Computational design notes: a 67-residue minibinder against VirB8

The target was the inner membrane protein VirB8 from Enterobacteriaceae, a component of bacterial type IV secretion systems. The chain modelled may be only one domain of it.

Target sequence: MDNHTGRVEHVTRTSKTSLTATEAYQKAMAANYVKVRERYVYPSLQDDYETVQVYNAPQVNDDYLALYAGKNAPDKVYKNGAHTVKVEILSNQITDATAPDRVATIRYKKIIRRLADNSTRNEYWDARFTFHSNPDKEMSDAGTRDQLLRLYRHQLADRPRNPGR

Starting binder sequence: GRSKAEVLARQGFYIKLTRKEIEELRAKLSPKRRESADRILAVAAKYPPDTKFRVIFKGNELYIELD

Modelled complex:
């Protein structure tokens, strides 16, 4: 149950208004991170692997590298080019933390396809992460304009009841 | 390996914004992104004020498409 303000809804009166441009940017960046981290397309895996690391703060990145070094590495799980994984964002909520930090709460579906017979299965996931966003910074080798500070994610047992919330 | 700037220039994401919302975001962007935003604002100025655009962020560049 969610007691946060409905600052995303001014459909008829209190809810509904468009997000500020900054909030729209942050939602899109957060969704993009989840998509790049969680999708699997073997020919582009190295590119996605590098992209995710640019966004990760050190602790998040240590966990990410450990995943790829272990038995549950995506290329082991999905058997190289034998499968693809597509990500569909089901809901995307940004809330405040201590400035300049924000919290993203994203529910998403992984559509896992076996290329040999084109069969698919779905997994439903929740991701929650703290990030900060500095759109006023230039990208450099010393830093990044957007960085994920902490990340928790877990697989859900079934489809979320209200995925668009 | 590749620099962080090179990595992020390879892929992008988009948001849907009106011209006024692009102007609001522009004020908070880095100098390079701001230059790119000014170019897309010149294009956006040719459309009605409530037009929604796909604004694509790709490294330090912004691109614009009609929705």
């Amino acid at each position: 149950m969610d007691n946060h303000t409905g600052r995303v809804e001014h459909v008829t009166r209190t809810s509904k208004t468009s997000l500020t441009a900054t909030e729209a940017y942050q939602k899109a960046m957060a969704a993009n991170y989840v998509k790049v981290r969680e999708r699997y397309v073997y020919p582009s895996l190295q590119d996605d692997y590098e992209t995710v690391q640019v966004y990760n703060a050190p602790q998040v990145n240590d966990d990410y590298l450990a995943l790829y070094a272990g038995k549950n590495a995506p290329d082991k799980v999905y058997k190289n080019g034998a499968h693809t994984v597509k990500v569909e964002i089901l809901s995307n909520q940004i809330t405040d933390a201590t400035a300049p930090d924000r919290v993203a709460t994203i529910r998403y579906k992984k559509i896992i396809r076996r290329l040999a017979d084109n069969s698919t299965r779905n997994e439903y996931w929740d991701a929650r992460f703290t990030f900060h966003s500095n759109p006023d910074k230039e990208m450099s080798d010393a830093g990044t304009r957007d960085q994920l500070l902490r990340l928790y994610r877990h697989q859900l047992a079934d489809r979320p009841r209200n995925p668009g919330r | 390996g590749r620099s962080k700037a090179e990595v992020l220039a390879r892929q992008g994401f988009y948001i849907k914004l009106t011209r006024k919302e692009i102007e609001e975001l522009r004020a908070k962007l880095s100098p390079k992104r701001r230059e790119s935003a000014d170019r897309i604002l010149a294009v956006a100025a040719k459309y009605p004020p409530d037009t929604k655009f796909r604004v694509i962020f790709k490294g330090n560049e912004l691109y614009i498409e009609l929705d």

All structures and binding outcomes described here were computed, not measured, and none should be taken as an experimental result.

In the starting model, the binder lay across two kinds of target surface. One was helical, running from Ala21 to Val36 and from Asp47 to Tyr55. The other was a loop from Pro135 to Arg145. The binder's first helix faced the acidic stretch: its Arg10 formed salt bridges with target Asp47 and Glu50, and its Arg2 formed another with Glu50. On the same helix, Val7 and Leu8 packed around target Val54, while Lys4 packed on Val54 and Asp141. The binder's first strand placed Phe13 and Ile15 against target Ala24, Tyr25, Ala28, Met29 and Asn32, and Phe57 on its second strand also packed on Tyr25. Near the target loop, binder Lys28, Ser30 and Lys32 made backbone hydrogen bonds to Pro135, Asp136 and Glu138. Binder Arg33 hydrogen-bonded to target Tyr25 but sat close to Arg145, which carries the same charge. This design was the first template, meaning the running best to which each new variant was compared.

Trial 1. The mutation was Q11H, in the loop after the binder's first helix. The variant ranked worse, and the template was kept. Gln11 had made only light contact with target Val36 and Thr51. His11 seemed to do more, hydrogen-bonding to Asn32 and packing on Thr51. Neighbouring Arg10 lost its packing on Asp47 but kept its salt bridges. These contacts do not account for the poorer ranking.

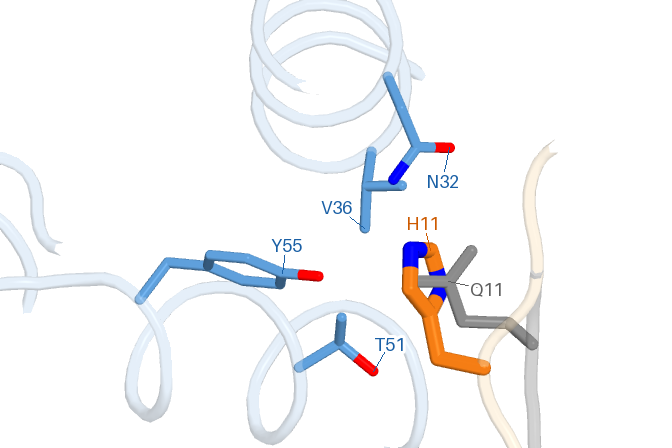
Close-up of Q11H, with the old side chain in gray, the new one in orange and target residues including Asn32, Val36 and Thr51 in blue. Throughout, dashed lines are the polar contacts of just the one model drawn; the text follows the consensus of the predictions, so the two can differ.

Trial 2. The mutation was F13W, on the binder's first strand. Computed binding went up, and the variant became the template. Both side chains packed on the same target residues, Tyr25, Ala28, Met29 and Asn32. The larger aromatic surface of Trp probably covers this mostly nonpolar patch more fully. Elsewhere, binder Lys4 gained packing on Met139 and Leu25 gained packing on Tyr25.

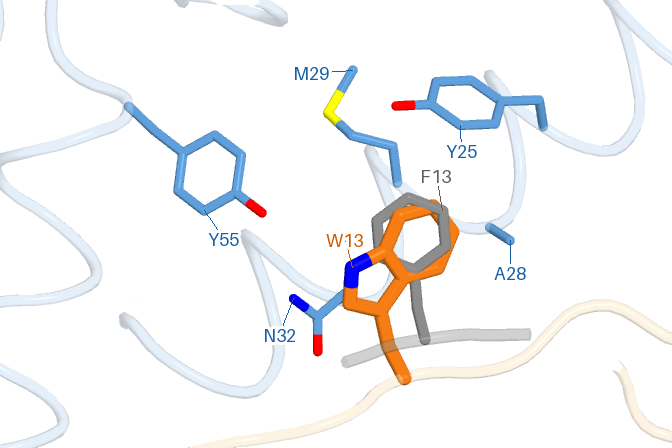
Close-up of F13W beside target Tyr25, Ala28, Met29 and Asn32.

Trial 3. Two mutations were made together, W13P on the first strand and R33A on the third helix. The pair was a far poorer predicted binder, so the template with Trp13 stayed. Before the change, Trp13 covered the Tyr25 to Asn32 patch, and Arg33 hydrogen-bonded to Tyr25 and packed on Arg145. The model could not place the variant reliably, so its new contacts are unknown. Loss of the large aromatic side chain is a likely contributor, but the two changes were not separated.

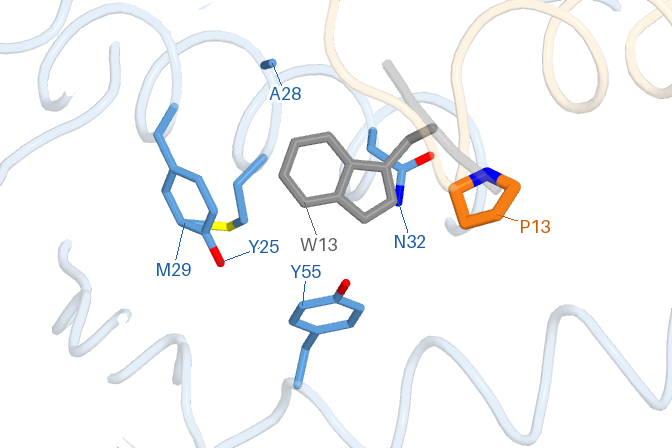
Close-up of W13P, laid onto the earlier design's pose, with target Tyr25, Ala28, Met29 and Asn32.

Trial 4. I15V on the first strand was combined with K28T on the second helix. The pair ranked far better and became the template. Val15 still packed on target Ala24 and Ala28 but no longer on Tyr25. Thr28 kept the backbone hydrogen bond with Asp136 and added a hydrogen bond to Arg145. Replacing Lys removed a positive charge near that Arg, which may have helped. Binder Arg33 also gained a salt bridge with Asp136, although Ser30 lost two hydrogen bonds, to Pro135 and Glu138. How much each mutation contributed is unknown.

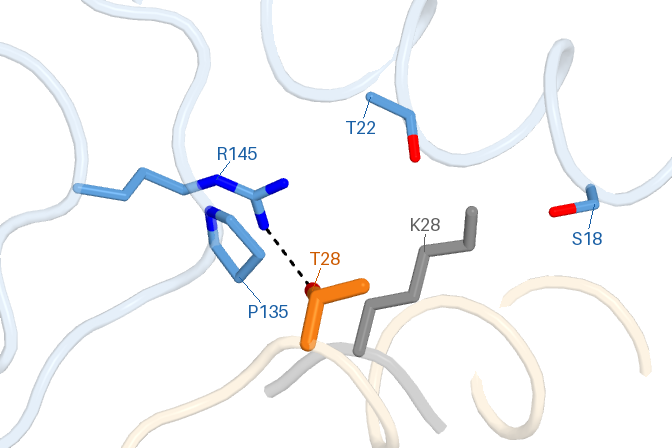
Close-up of K28T, with target Ser18, Thr22, Pro135 and Arg145.

Trial 5. The mutations were L17W, at the end of the first strand, and K20L, at the start of the second helix. Computed binding went down by a large margin, and the template was unchanged. Leu17 had only brushed target Ala21 and Ala24, while Lys20 had packed on Thr17. The variant had no dependable predicted placement, so the contacts cannot show which change did the harm.

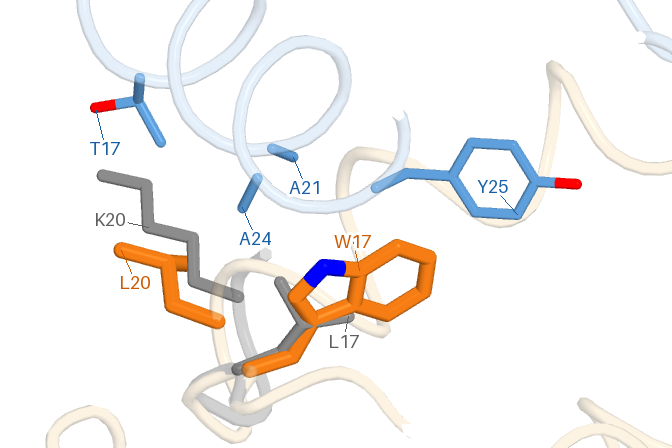
Close-up of L17W and K20L, laid onto the earlier design's pose, with target Thr17, Ala21, Ala24 and Tyr25.

Trial 6. Position 17 was changed again, this time to an acid, in L17E with L29F. The variant ranked far worse and was not carried forward. In the template, Leu17 lay lightly against Ala21 and Ala24, and Leu29, in a loop, lay lightly against Asp136 and Arg145. Once more the binding mode could not be predicted with confidence. A charged Glu is a doubtful match for two alanines, but L29F may equally have been responsible.

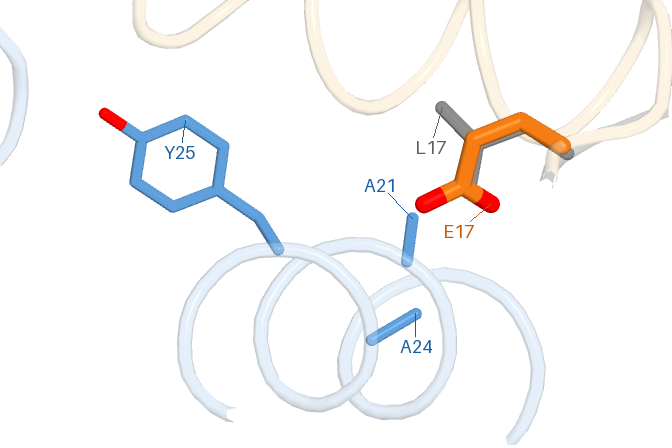
Close-up of L17E, laid onto the earlier design's pose, with target Ala21, Ala24 and Tyr25.

Trial 7. A5M on the first helix was tested with L17Y on the first strand. The result was a much poorer predicted binder, and the template held. Ala5 had no lasting contact with the target at this stage, and Leu17 had only its slight contact with Ala21 and Ala24. The model gave no trustworthy position for the variant. Both mutations add bulk, but nothing in the contacts assigns the loss to either.

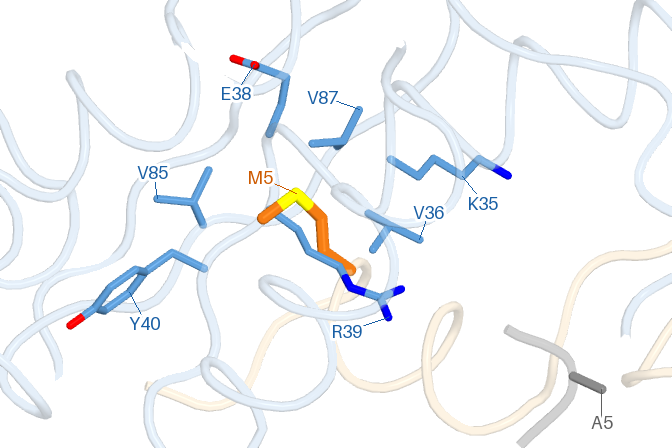
Close-up of A5M, laid onto the earlier design's pose, with target residues including Lys35, Val36, Glu38 and Tyr40.

Trial 8. The single mutation F57W was made on the binder's second strand. It ranked far worse, leaving the template in place. Trp57 still packed on target Tyr25 and also reached Arg145, so the local contact grew. Other contacts were lost: Arg10 gave up its salt bridge with Glu50, Gln11 its hydrogen bond to Asp48, and Thr28 its backbone hydrogen bond with Asp136. Arg2 gained a salt bridge with Asp47. The larger ring may be too big to fit here without disturbing the rest of the interface.

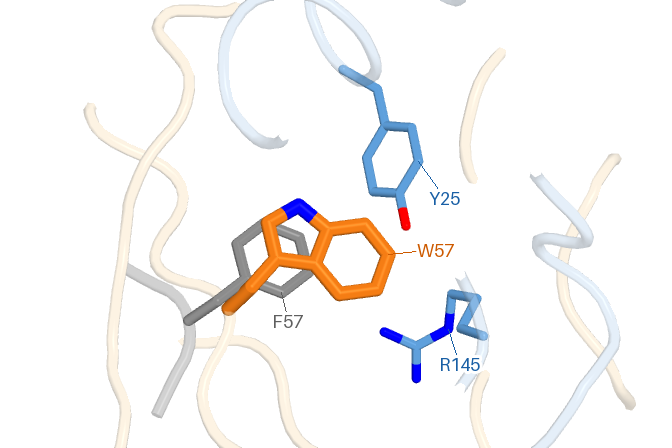
Close-up of F57W, with target Tyr25 and Arg145.

Trial 9. The mutations L8V, on the first helix, and L17I, on the first strand, were both conservative swaps between nonpolar residues. Even so, computed binding went down sharply, and the template remained. Leu8 had packed on target Val54 and Tyr55; the smaller Val8 packed on Val54 and Met139 but lost Tyr55. Ile17 touched only Ala24, and lightly. Thr28 also lost its backbone hydrogen bond with Asp136. The shorter side chain at position 8 may have cost useful contact, though the pair leaves this unproven.

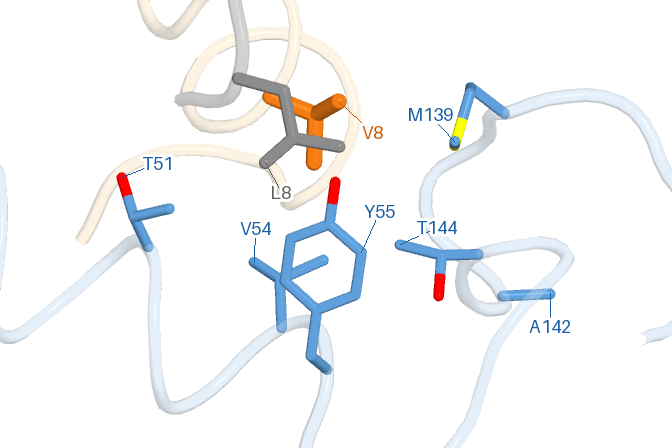
Close-up of L8V, with target Thr51, Val54, Tyr55 and Met139 among the residues drawn.

Trial 10. K4F was tested alone on the first helix. The variant ranked far worse, so Lys4 was retained. Lys4 had packed on Val54, and Phe4 packed on Val54, Asp141 and Gly143, which is more contact rather than less. The likely cost was electrostatic, since the mutation removed a positive charge close to the acidic Asp141. Binder Arg33 also lost its salt bridge with Asp136.

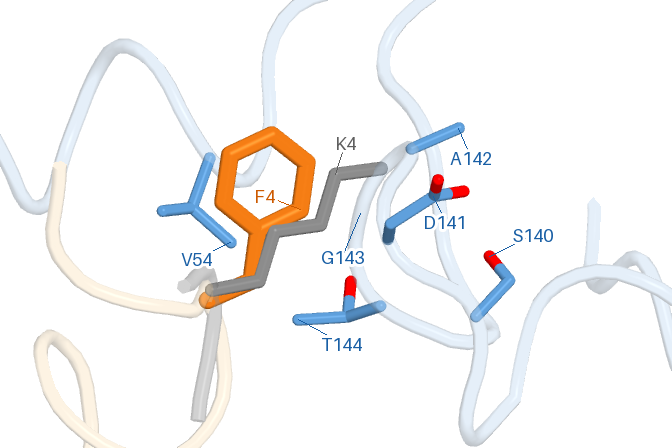
Close-up of K4F, with target Val54, Asp141 and Gly143 among the residues drawn.

Trial 11. L8K on the first helix was paired with F57W on the second strand. This was a far poorer predicted binder than the template, which did not change. Leu8 had packed on Val54 and Tyr55, and Phe57 on Tyr25. No reliable pose was obtained for the variant. F57W had already ranked far worse alone, so this result says little about Lys8 by itself.

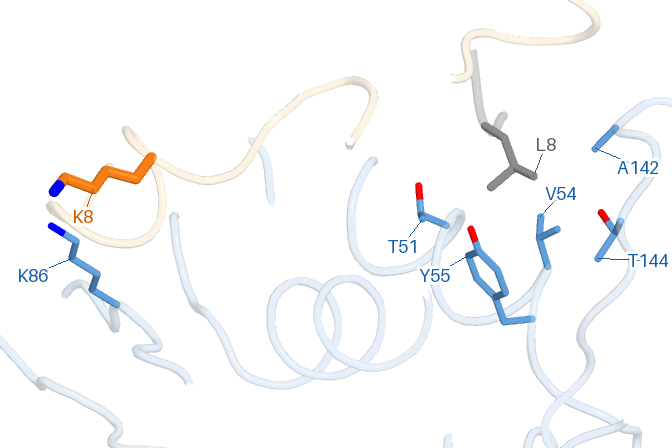
Close-up of L8K, laid onto the earlier design's pose, with target Thr51, Val54 and Tyr55 among the residues drawn.

Trial 12. The mutations were T28W on the second helix and N60H in a loop. The variant ranked level with the template, which was therefore kept. Trp28 packed on target Thr22, Tyr25 and Ser133, but the hydrogen bonds that Thr28 had made with Asp136 and Arg145 were gone. Arg33 lost its salt bridge with Asp136 as well. His60 made only passing contact with Gly143, where Asn60 had made no lasting contact. The added aromatic packing may have offset the lost polar contacts.

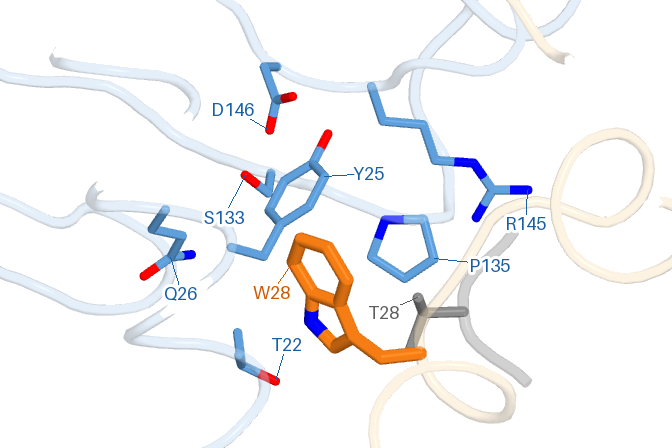
Close-up of T28W, with target Thr22, Tyr25, Ser133 and Arg145 among the residues drawn.

Trial 13. Q11H returned, now together with E24K on the second helix. The variant ranked better and became the template. Gln11 had been hydrogen-bonded to target Asp48 and Thr51; His11 instead hydrogen-bonded to Asn32 and packed on Asn32 and Thr51. Glu24 had packed on Thr17 and hydrogen-bonded to the backbone of Ser18, whereas Lys24 only grazed Ala21. Ala5 gained packing on Ser140 and a backbone hydrogen bond to Asp141, and Leu8 gained packing on Thr144. Arg10 lost its salt bridge with Glu50. The contacts do not settle why the pair gained, or why Q11H had ranked worse in the original background.

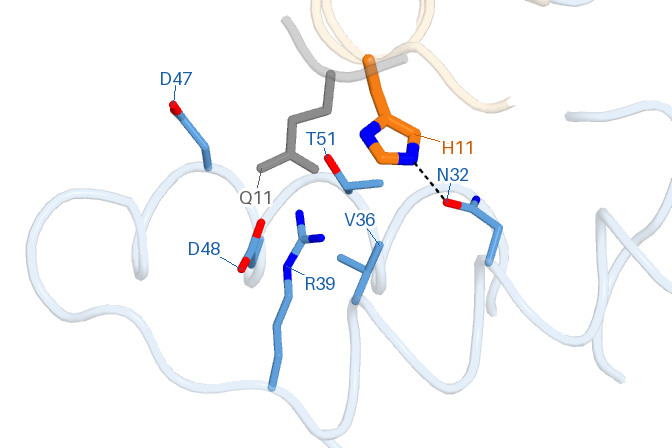
Close-up of Q11H in the later template, with target Asn32, Asp47, Asp48 and Thr51 among the residues drawn.

Trial 14. R2Q, near the start of the chain, was combined with F57A on the second strand. Computed binding fell by a large margin, and the template stood. Arg2 had formed salt bridges with target Asp47 and Glu50, and Phe57 had packed on Tyr25. The variant's pose was too uncertain to interpret. One mutation removed a charge that suited the acidic patch and the other removed an aromatic ring, so either or both could explain the drop.

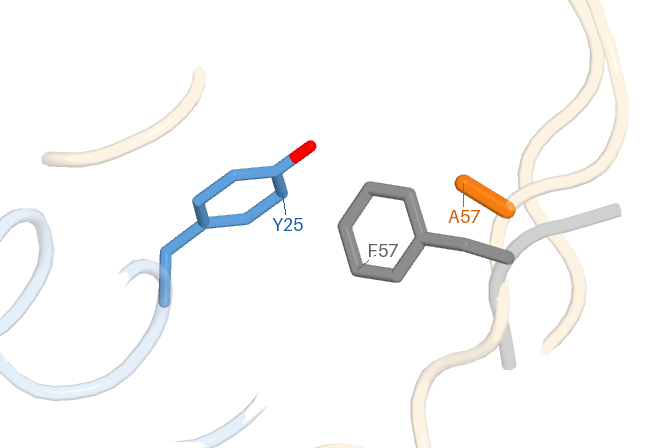
Close-up of F57A, laid onto the earlier design's pose, with target Tyr25.

Trial 15. The mutations were A5N on the first helix and Y14H on the first strand. The pair ranked far worse, and neither was carried forward. Ala5 had packed on Ser140, with its backbone hydrogen-bonded to Asp141; Asn5 kept only faint contact with Met139 and Asp141. Position 14 touched Ala28 slightly both before and after. Leu8 also lost its packing on Thr144. The larger, polar Asn may fit this close contact poorly, but Y14H cannot be ruled out as the cause.

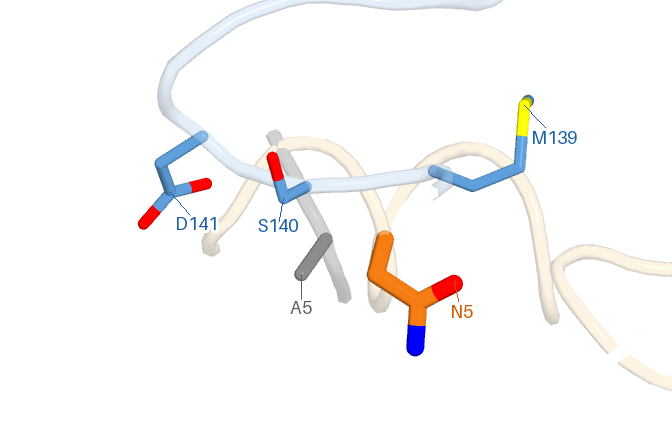
Close-up of A5N, with target Met139, Ser140 and Asp141.

Trial 16. R10H on the first helix was made with K24Y on the second. The result was a far poorer predicted binder, and the template was left as it was. Arg10 had formed a salt bridge with Asp47, while His10 had no stable contact with the target. Tyr24 gained packing on Thr14, Thr17 and Ser18. That extra packing did not rescue the variant, and loss of the salt bridge is a plausible reason, though the two mutations were not tested apart.

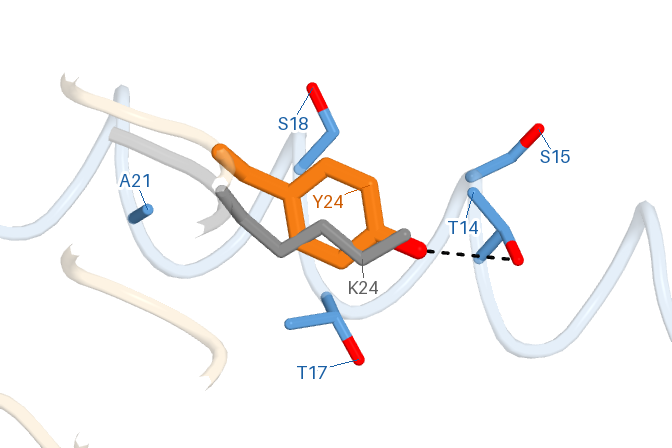
Close-up of K24Y, with target Thr14, Thr17, Ser18 and Ala21 among the residues drawn.

Trial 17. Two tyrosines were introduced on the first helix by K4Y and L8Y. Computed binding went down greatly, so the template kept Lys4 and Leu8. Tyr4 still packed on Val54 and Asp141 but lost the backbone hydrogen bond to Asp141. Tyr8 packed on Val54 and Met139 but lost Tyr55 and Thr144. As with K4F, a positive charge near Asp141 had been removed, which may be part of the cause; the share due to L8Y is unknown.

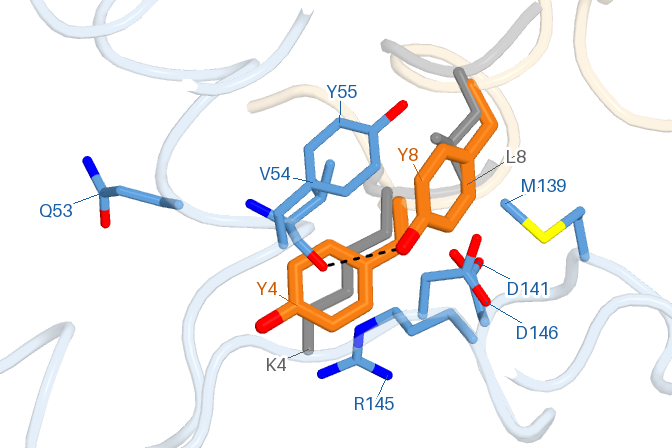
Close-up of L8Y and K4Y, with target Val54, Tyr55, Met139 and Asp141 among the residues drawn.

Trial 18. K4L was tested alone. It too ranked far worse, and Lys4 stayed in the template. Leu4 packed on Val54, Ser140 and Asp141, but the backbone hydrogen bond to Asp141 was lost. Ala5 lost its packing on Ser140 and Leu8 its packing on Tyr55. Leu is nonpolar and uncharged, so the result again fits a need for positive charge beside Asp141.

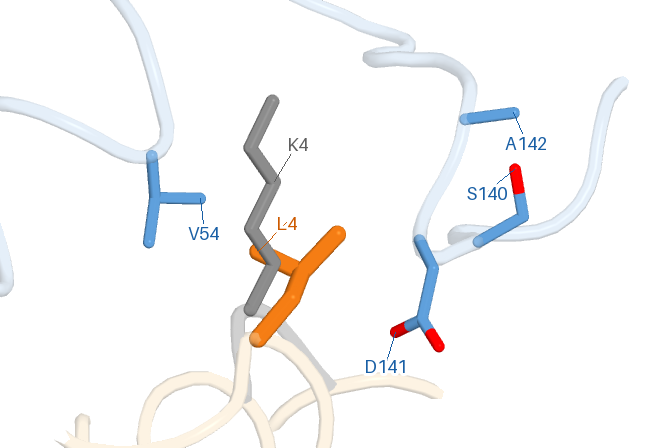
Close-up of K4L, with target Val54, Ser140, Asp141 and Ala142.

Trial 19. The mutations were L29M, in a loop, and K32N, on the third helix. The variant ranked far worse, and the template was retained. Lys32 had packed on target Glu138, with a backbone hydrogen bond to the same residue; Asn32 of the binder barely reached it. Leu29 had touched Pro135 and Arg145 lightly, and Met29 of the binder had no lasting contact. Ser30 also lost its backbone hydrogen bond with Pro135. Removing a positive charge beside acidic Glu138 is a reasonable explanation, but L29M was changed at the same time.

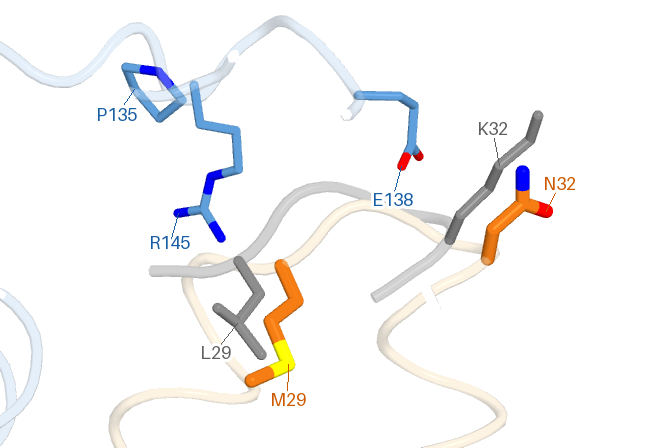
Close-up of K32N and L29M, with target Pro135, Glu138 and Arg145.

The overall best was the template set in trial 13, which ranked far better than the starting design. It differs from the start by Q11H, F13W, I15V, E24K and K28T.

Best binder sequence: GRSKAEVLARHGWYVKLTRKEIEKLRATLSPKRRESADRILAVAAKYPPDTKFRVIFKGNELYIELD

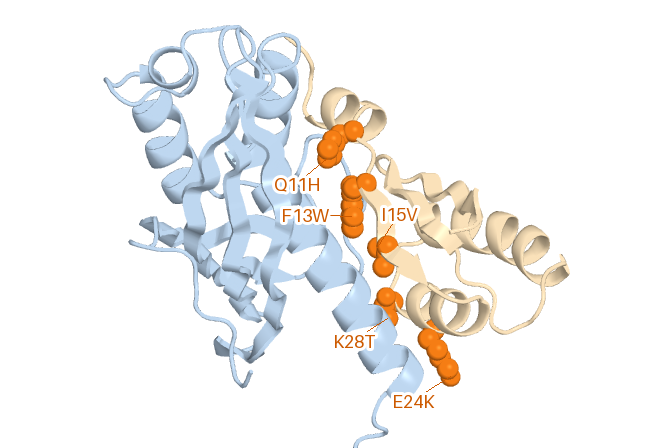
The whole final complex, with the target in pale blue, the binder in pale orange and the side chains that differ from the start shown as orange spheres.

What the predictions favor for this target is a binder that pairs positive charge with its acidic residues and fills its nonpolar patch with well-sized side chains. The clearest evidence comes from mutations tested alone. At position 4, the predictions favor Lys beside target Asp141: Phe and Leu each ranked far worse despite good packing, and Tyr did so as part of a pair. At position 13, they favor a large aromatic side chain over target Tyr25, Ala28, Met29 and Asn32, with Trp ahead of Phe. At position 57, they favor Phe against Tyr25, since Trp alone ranked far worse and Ala did so alongside R2Q.

Other lessons are less certain because the mutations came in pairs. Arg2 and Arg10 are best kept facing Asp47 and Glu50, and Lys32 facing Glu138. Leu8 is best kept against Val54 and Tyr55, as Val, Lys and Tyr all appeared in variants that ranked far worse. Small Ala5 suits the close approach to Ser140 and Asp141. Leu17 is worth leaving alone even though it touches the target only lightly, because every variant that changed it ranked far worse. Val15 and Thr28 arrived together with a large gain, and position 28 also accepted Trp without a clear change in rank. His11 depended on its setting, ranking worse alone in the starting design but better later alongside Lys24.

The main things to avoid are giving up positive charge near the acidic residues and assuming that more contact means better predicted binding. F57W and K4F both added local contacts and still ranked far worse.